Designing a minibinder against a phage-related protein

The target is a phage-related protein from Enterobacterales, and the sequence used here may be a single domain of it. Its binding site consists mainly of strands and neighboring loops, with a helix at one edge.

Target sequence: MTDNEVYVAIRRQLLKQLAEAGIAIPVVAGFQSTKQGRADNFVMFFPIEEAAHGWQGRNYNIVGRDANHREIQLVEKTLQMQGIGTYQALTANDITATARMIVNSLPFVEALRKQHIGVQRASNLRTPFFINDQGNYEMSPSFDVKITHSRMITPNTAVVNALYSGIYRI

The binder is a helical, 76-residue miniprotein that meets this site with its second and third helices.

Starting binder sequence: SILDEGLFERQLREFEGMTASRQHRFMRDYALEVWDEYGDKEDAEGERAQAAFSRKYQAFQRVFDAQVERERAALQ

Predicted structure:
């Protein structure tokens, strides 16, 4: 899966389950266009870390003396998620806590697993608070969630083909 | 560009002088502006933009977290 496909899958599922929970606000996936429909409230998420675990799996197809080596690279991404603004009687903290409940829930985890995206348990909710320009307390709620997906890498087959051609001559 | 290193260094210095309230708004607007400029980039350019954003946003967030703690301590 490409990064864009992963972000689209997460965005769609989060949007769907937020709406099912009664929170019909946009979800903004970082590094997808967000310029249109700038709302006063939304949930946003974006990558803050990526790790590749090297080769952890191989998928090989051997056809005669040729071999197609496909390497599966497991990728781990950490996403930060934030609820921005309010929705009806719900604060940004209520929205963000609900999003956290959703990403930890079985319906969300299973829906993404069917799309080959692993969802790990989200971090604790962070809720720094401060006094805003209007003299009121405001919170900046956020949490992190780790996801895993696979990336296919096709190795250089020209070297492998030359090696197999030599074997045939023996 | 919004991800330029010189601009980032100036922005970070100015950011350090803001209240937590202004820092919070700045970080939201910064993320939205980066995504407007780089959100549709794919290939190596998109990957570089995501990595640069991640590092810079987290630098802002560390300063913001410290500022929140200072302002909370000052209320006590």
């Amino acid at each position: 899966m490409t990064d864009n496909e992963v972000y689209v899958a997460i965005r769609r599922q989060l949007l769907k389950q937020l709406a099912e929970a009664g929170i019909a606000i946009p979800v903004v996936a970082g590094f997808q266009s967000t310029k249109q429909g700038r709302a006063d409230n939304f949930v946003m998420f974006f990558p803050i870390e990526e790790a590749a675990h090297g080769w952890q799996g191989r998928n090989y197809n051997i056809v005669g003396r040729d071999a197609n080596h496909r390497e599966i690279q497991l990728v781990e991404k950490t996403l930060q998620m934030q609820g921005i603004g309010t929705y009806q009687a719900l604060t940004a903290n209520d929205i963000t806590a609900t999003a956290r409940m959703i990403v930890n829930s079985l319906p969300f985890v299973e829906a993404l697993r069917k799309q080959h995206i692993g969802v790990q348990r989200a971090s604790n909710l962070r809720t720094p608070f401060f006094i805003n320009d209007q003299g009121n307390y405001e919170m900046s709620p956020s949490f992190d969630v780790k996801i895993t997906h696979s990336r296919m890498i096709t190795p250089n087959t020209a070297v492998v083909n030359a090696l197999y051609s030599g074997i045939y001559r023996i | 560009s919004i991800l330029d290193e010189g601009l980032f260094e100036r922005q970070l210095r100015e950011f350090e002088g803001m209240t937590a309230s202004r820092q919070h708004r700045f970080m939201r607007d910064y993320a939205l502006e980066v995504w407007d400029e780089y959100g549709d980039k794919e290939d190596a350019e998109g990957e570089r933009a995501q990595a640069a954003f991640s590092r810079k946003y987290q630098a802002f967030q560390r300063v913001f977290d410290a500022q929140v703690e200072r302002e909370r301590a000052a209320l006590q």

All structures and effects on binding described here come from computer prediction, not from laboratory measurement. Each variant carries one change and is compared with the parent, the best design up to that point.

Q50A in the binder produces much looser predicted binding than the parent. On helix 3, Q50 hydrogen bonds to target Y7 and rests against target F31 and P47. Alanine keeps none of these contacts, and binder V34 and W35 also lose some packing. The glutamine probably helps seat this end of the binder.

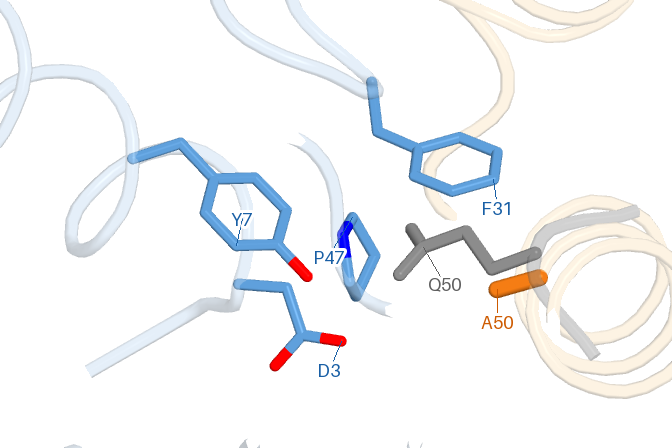
Q50A beside target Y7, F31 and P47, with the old side chain in gray, the new one in orange and target residues in blue. These views use one predicted model apiece and draw its polar contacts as dashes; the text counts only contacts that most of the models share.

The V68F variant is predicted to be a far worse binder. V68, further along helix 3, sits against target P128. With phenylalanine there, no reliable model of the complex emerges, so the cause is uncertain, but the ring may be too large for the space.

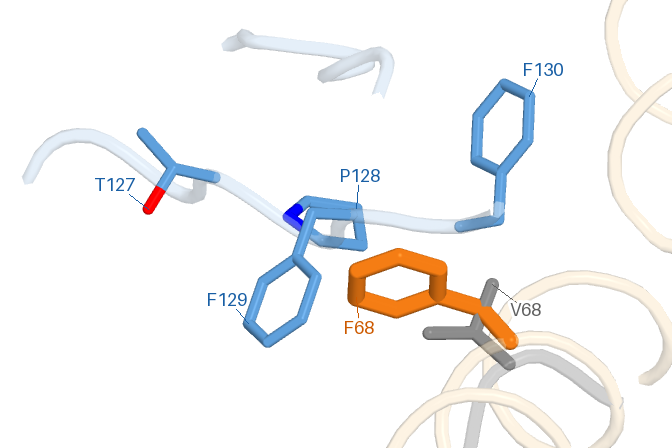
V68F, laid onto the parent's pose, near target P128, F129 and F130.

Relative to the parent, L75R seems to favor complex formation in the model. At the end of helix 3, leucine only grazes target I131 and Y137, whereas arginine lies against I131. Its longer chain may supply nonpolar contact while leaving the charge in water. Elsewhere, binder Y38 and D40 gain contacts with target F31, which may also contribute. This variant becomes the parent.

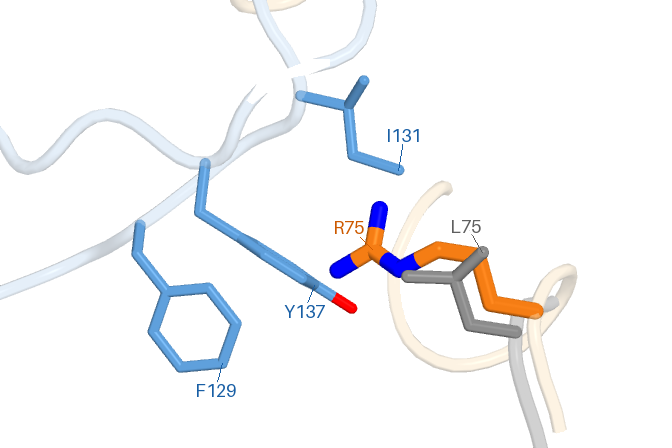
L75R near target F129, I131 and Y137.

Predicted engagement of the target wanes sharply in the Q50F variant. The ring reaches target P47, E49 and E50, but the hydrogen bond to target Y7 is gone and the binder shifts position. Since both a small and a large nonpolar replacement fare poorly, glutamine's polar tip and fit probably matter more than bulk.

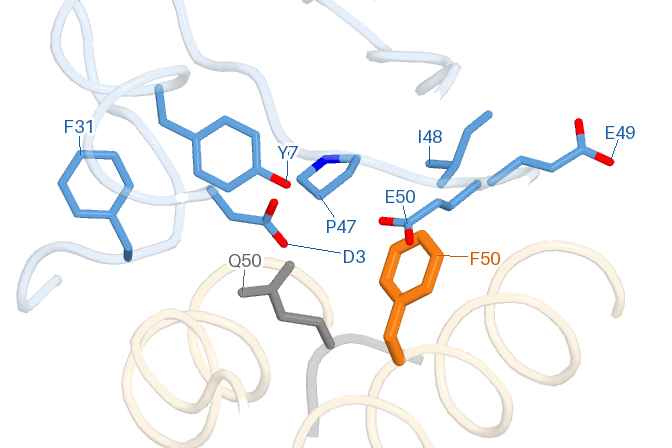
Q50F among target Y7, F31, P47, E49 and E50.

A31S, in helix 2 of the binder, gives looser predicted binding than the parent. Neither side chain touches the target consistently, so direct contacts do not explain the result. Binder S21 loses a hydrogen bond to target D133, while binder D40 gains one to target N4. Serine's weaker preference for helices may play a part.

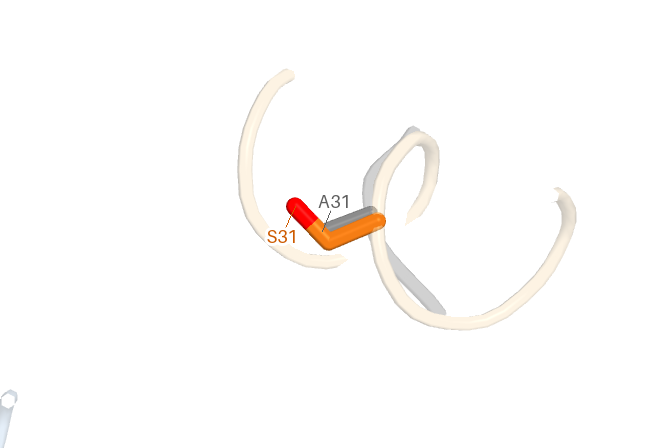
A31S, with no target residue close enough to be drawn.

The A51I variant is expected to bind about as well as the parent. Neither residue makes a lasting contact with the target from this helix 3 position, so the added bulk apparently has little to act on. The parent keeps its alanine.

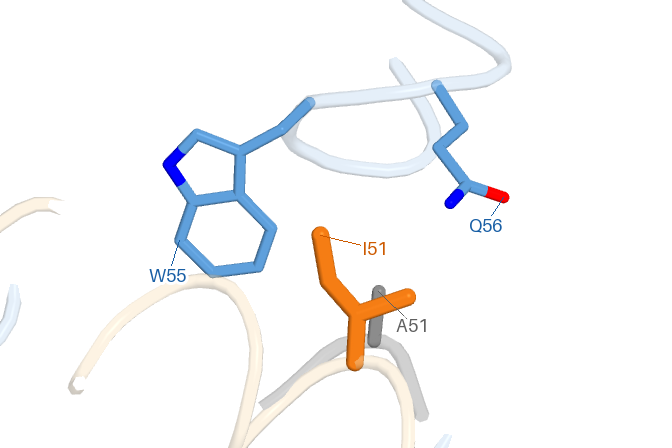
A51I with target W55 and Q56.

Compared with the parent, R28L appears to promote formation of the modelled complex. On helix 2, arginine scarcely reaches target F42 and I84, while leucine nestles against both and against target M44. These nonpolar strand residues plausibly suit a compact hydrocarbon side chain better than a charge that is costly to remove from water. R28L joins L75R in the parent.

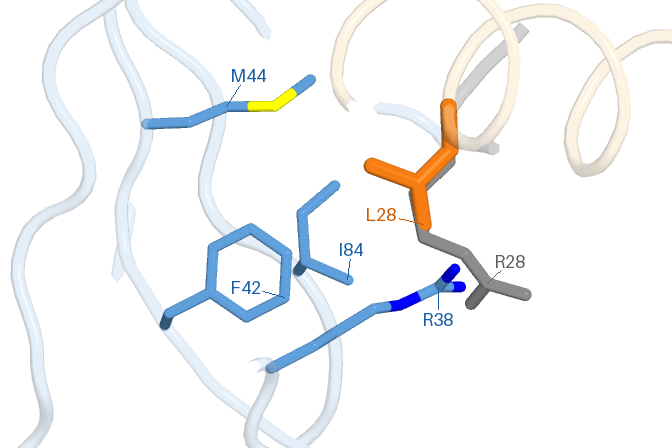
R28L facing target F42, M44 and I84.

Computed engagement of the target intensifies with Q58L. On helix 3, the glutamine both touches target I48 and hydrogen bonds to its backbone. Leucine gives up the bond and keeps the packing, which suggests that a nonpolar partner for I48 is worth more here. The change is carried forward.

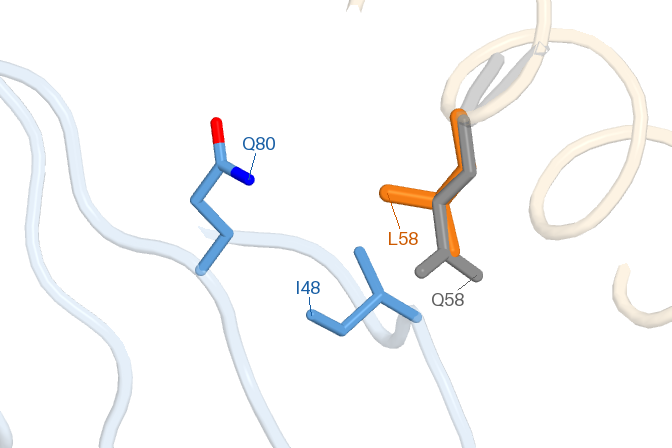
Q58L beside target I48 and Q80.

D36Q in the binder yields much weaker predicted binding than the parent. Both side chains merely brush target K35 from helix 2, so the local contacts say little about so large an effect. The change removes a negative charge near that lysine, and the backbone hydrogen bond between binder D40 and target F31 disappears. Either could matter.

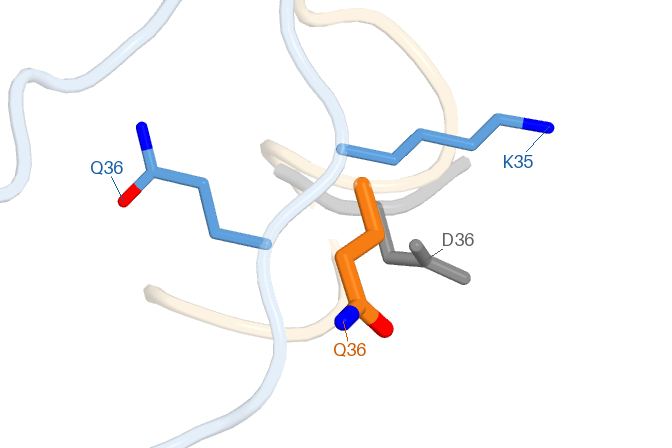
D36Q near target K35 and Q36.

By prediction, F64L makes a far poorer binder. The F64 ring extends from helix 3 across target P128, F130 and S140, and with leucine the binder has no convincing placement. Leucine is also hydrophobic, so the loss probably reflects a need for the ring's broad, flat surface.

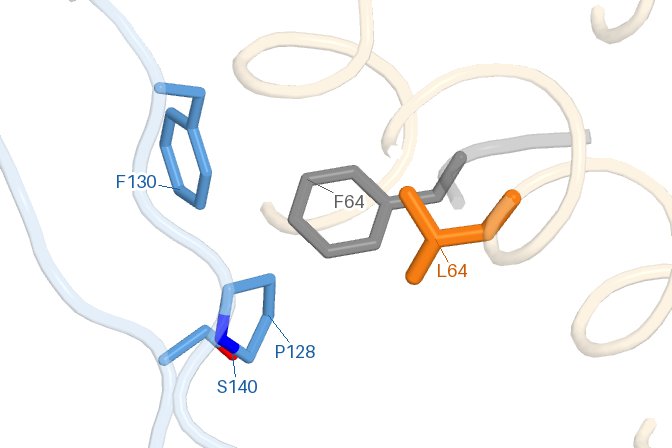
F64L with target P128, F130 and S140.

Relative to the parent, A49G seems to strongly disfavor complex formation in the model. A49, on helix 3, has only a glancing contact with target F31, and glycine has no stable one. Binder V34 also loses target F31, and binder W35 loses target V28 and G30. Glycine may loosen the helix and disturb the surrounding packing.

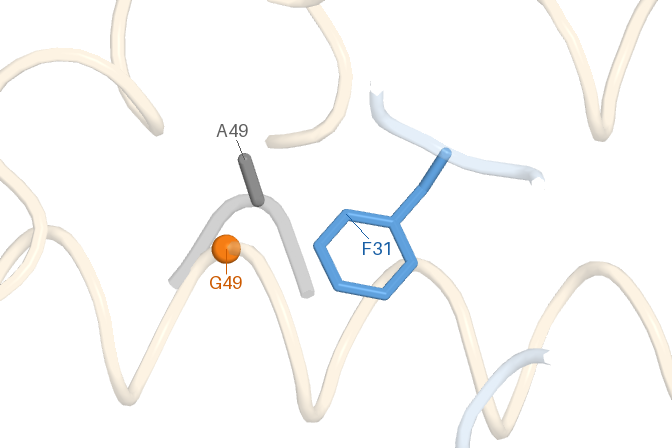
A49G next to target F31.

Modelled engagement of the target falls steeply in the H24E variant. From helix 2, histidine lies against target F130 and hydrogen bonds to target S140. Glutamate keeps both interactions but brings a negative charge close to target E138. Repulsion is a likely cause, and binder F64 and V68 lose some packing as well.

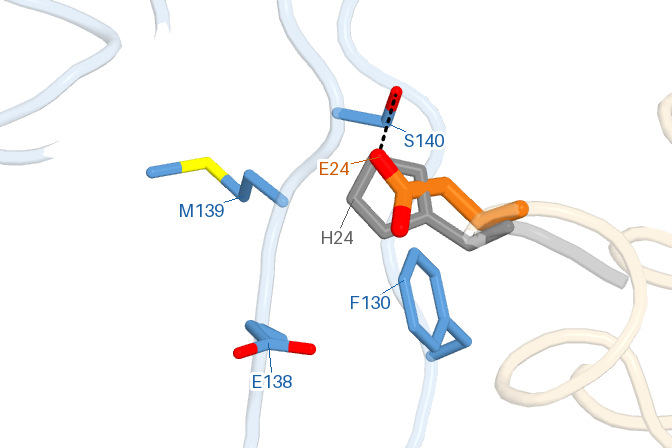
H24E near target F130, E138 and S140.

A20W, compared with the parent, produces far looser predicted binding. The alanine's methyl group, on helix 2, rests directly on target F130. The tryptophan variant cannot be placed with confidence, possibly because so close an approach leaves no room for its double ring.

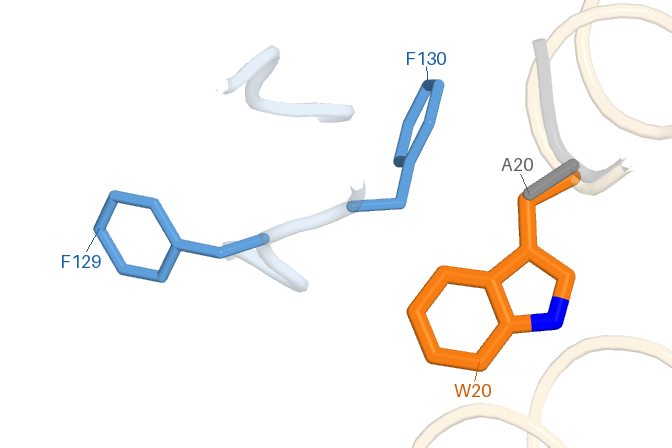
A20W beside target F129 and F130.

The L58A variant is predicted to be a worse binder. Alanine loses leucine's contact with target I48, and binder F64 slips off target P128. Leucine thus outperforms both glutamine and alanine, suggesting that the position needs nonpolar character together with enough reach.

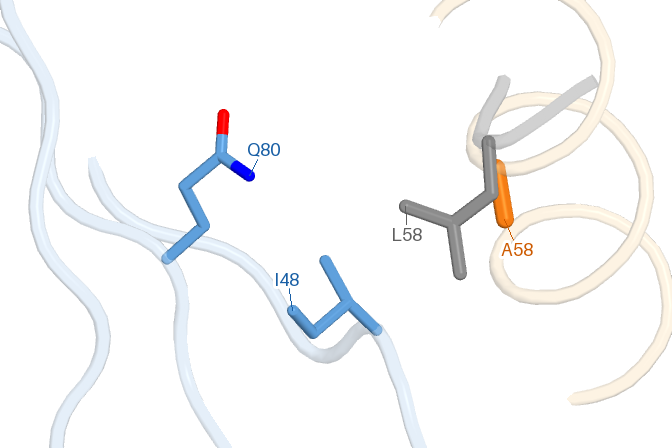
L58A with target I48 and Q80.

Relative to the parent, L32W seems to leave modelled complex formation about the same. Leucine has no consistent target contact from this spot on helix 2, whereas tryptophan meets target V28, R38 and F42 and hydrogen bonds to the backbone of target Q36. However, binder Y38 and D40 lose their hold on target F31, so gains and losses may cancel. The parent keeps L32.

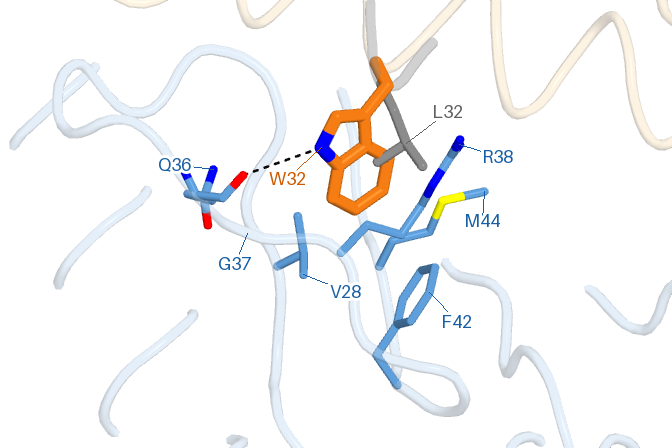
L32W among target V28, Q36, R38 and F42.

Predicted engagement of the target drops greatly with V68Y. In this parent, valine fits against target P128 and F130. Tyrosine, like phenylalanine before it, gives no trustworthy arrangement of the complex, which again suggests too little room for an aromatic ring.

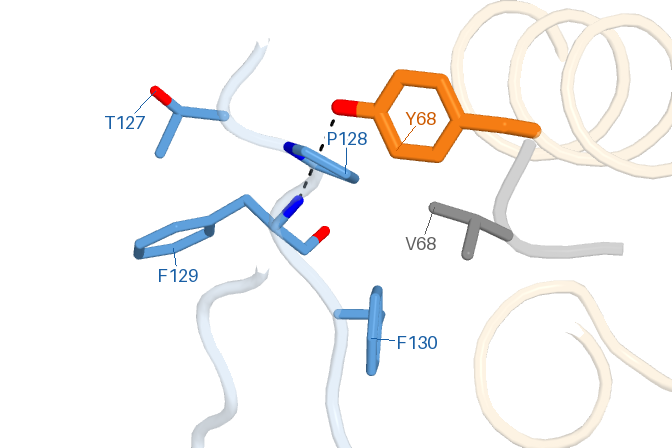
V68Y near target P128, F129 and F130.

The best design overall combines L75R, R28L and Q58L. It is predicted to bind far better than the starting design, and its interface is modelled with confidence.

Final binder sequence: SILDEGLFERQLREFEGMTASRQHRFMLDYALEVWDEYGDKEDAEGERAQAAFSRKYLAFQRVFDAQVERERAARQ

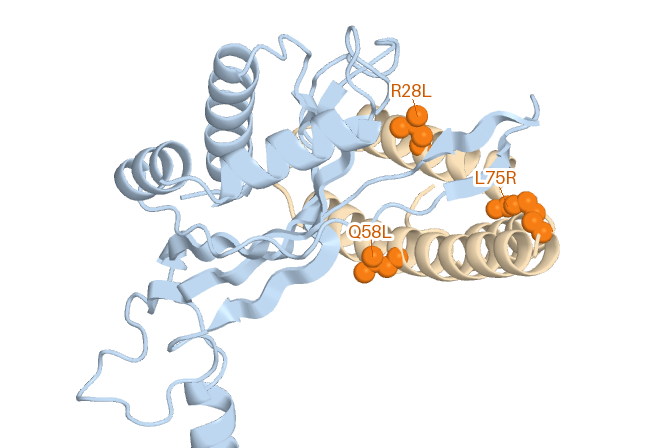
The final complex, with the target in pale blue, the binder in pale orange and the side chains that differ from the start as orange spheres.

Against this target, the predictions favor nonpolar side chains sized to their sites. Around target P128 and F130, the binder does best with a small A20, a compact V68 and an aromatic F64, while H24 bonds to target S140 without adding a negative charge. On the strands, leucine suits binder position 28, against target F42 and M44, and position 58, against target I48. At the edge, arginine at position 75 reaches target I131.

The model also favors binder Q50, with its hydrogen bond to target Y7. Binder V34, W35, Y38 and F53 gather around target F31, and binder S54, Y57 and Q61 hydrogen bond to target P47, Q82 and Q80, respectively, although none of these positions is tested by a change.

The predictions argue against large rings at binder positions 20 and 68, a negative charge near target E138, and trimming Q50, L58 or F64. They also favor keeping binder A31, D36 and A49, even though these make little or no contact with the target.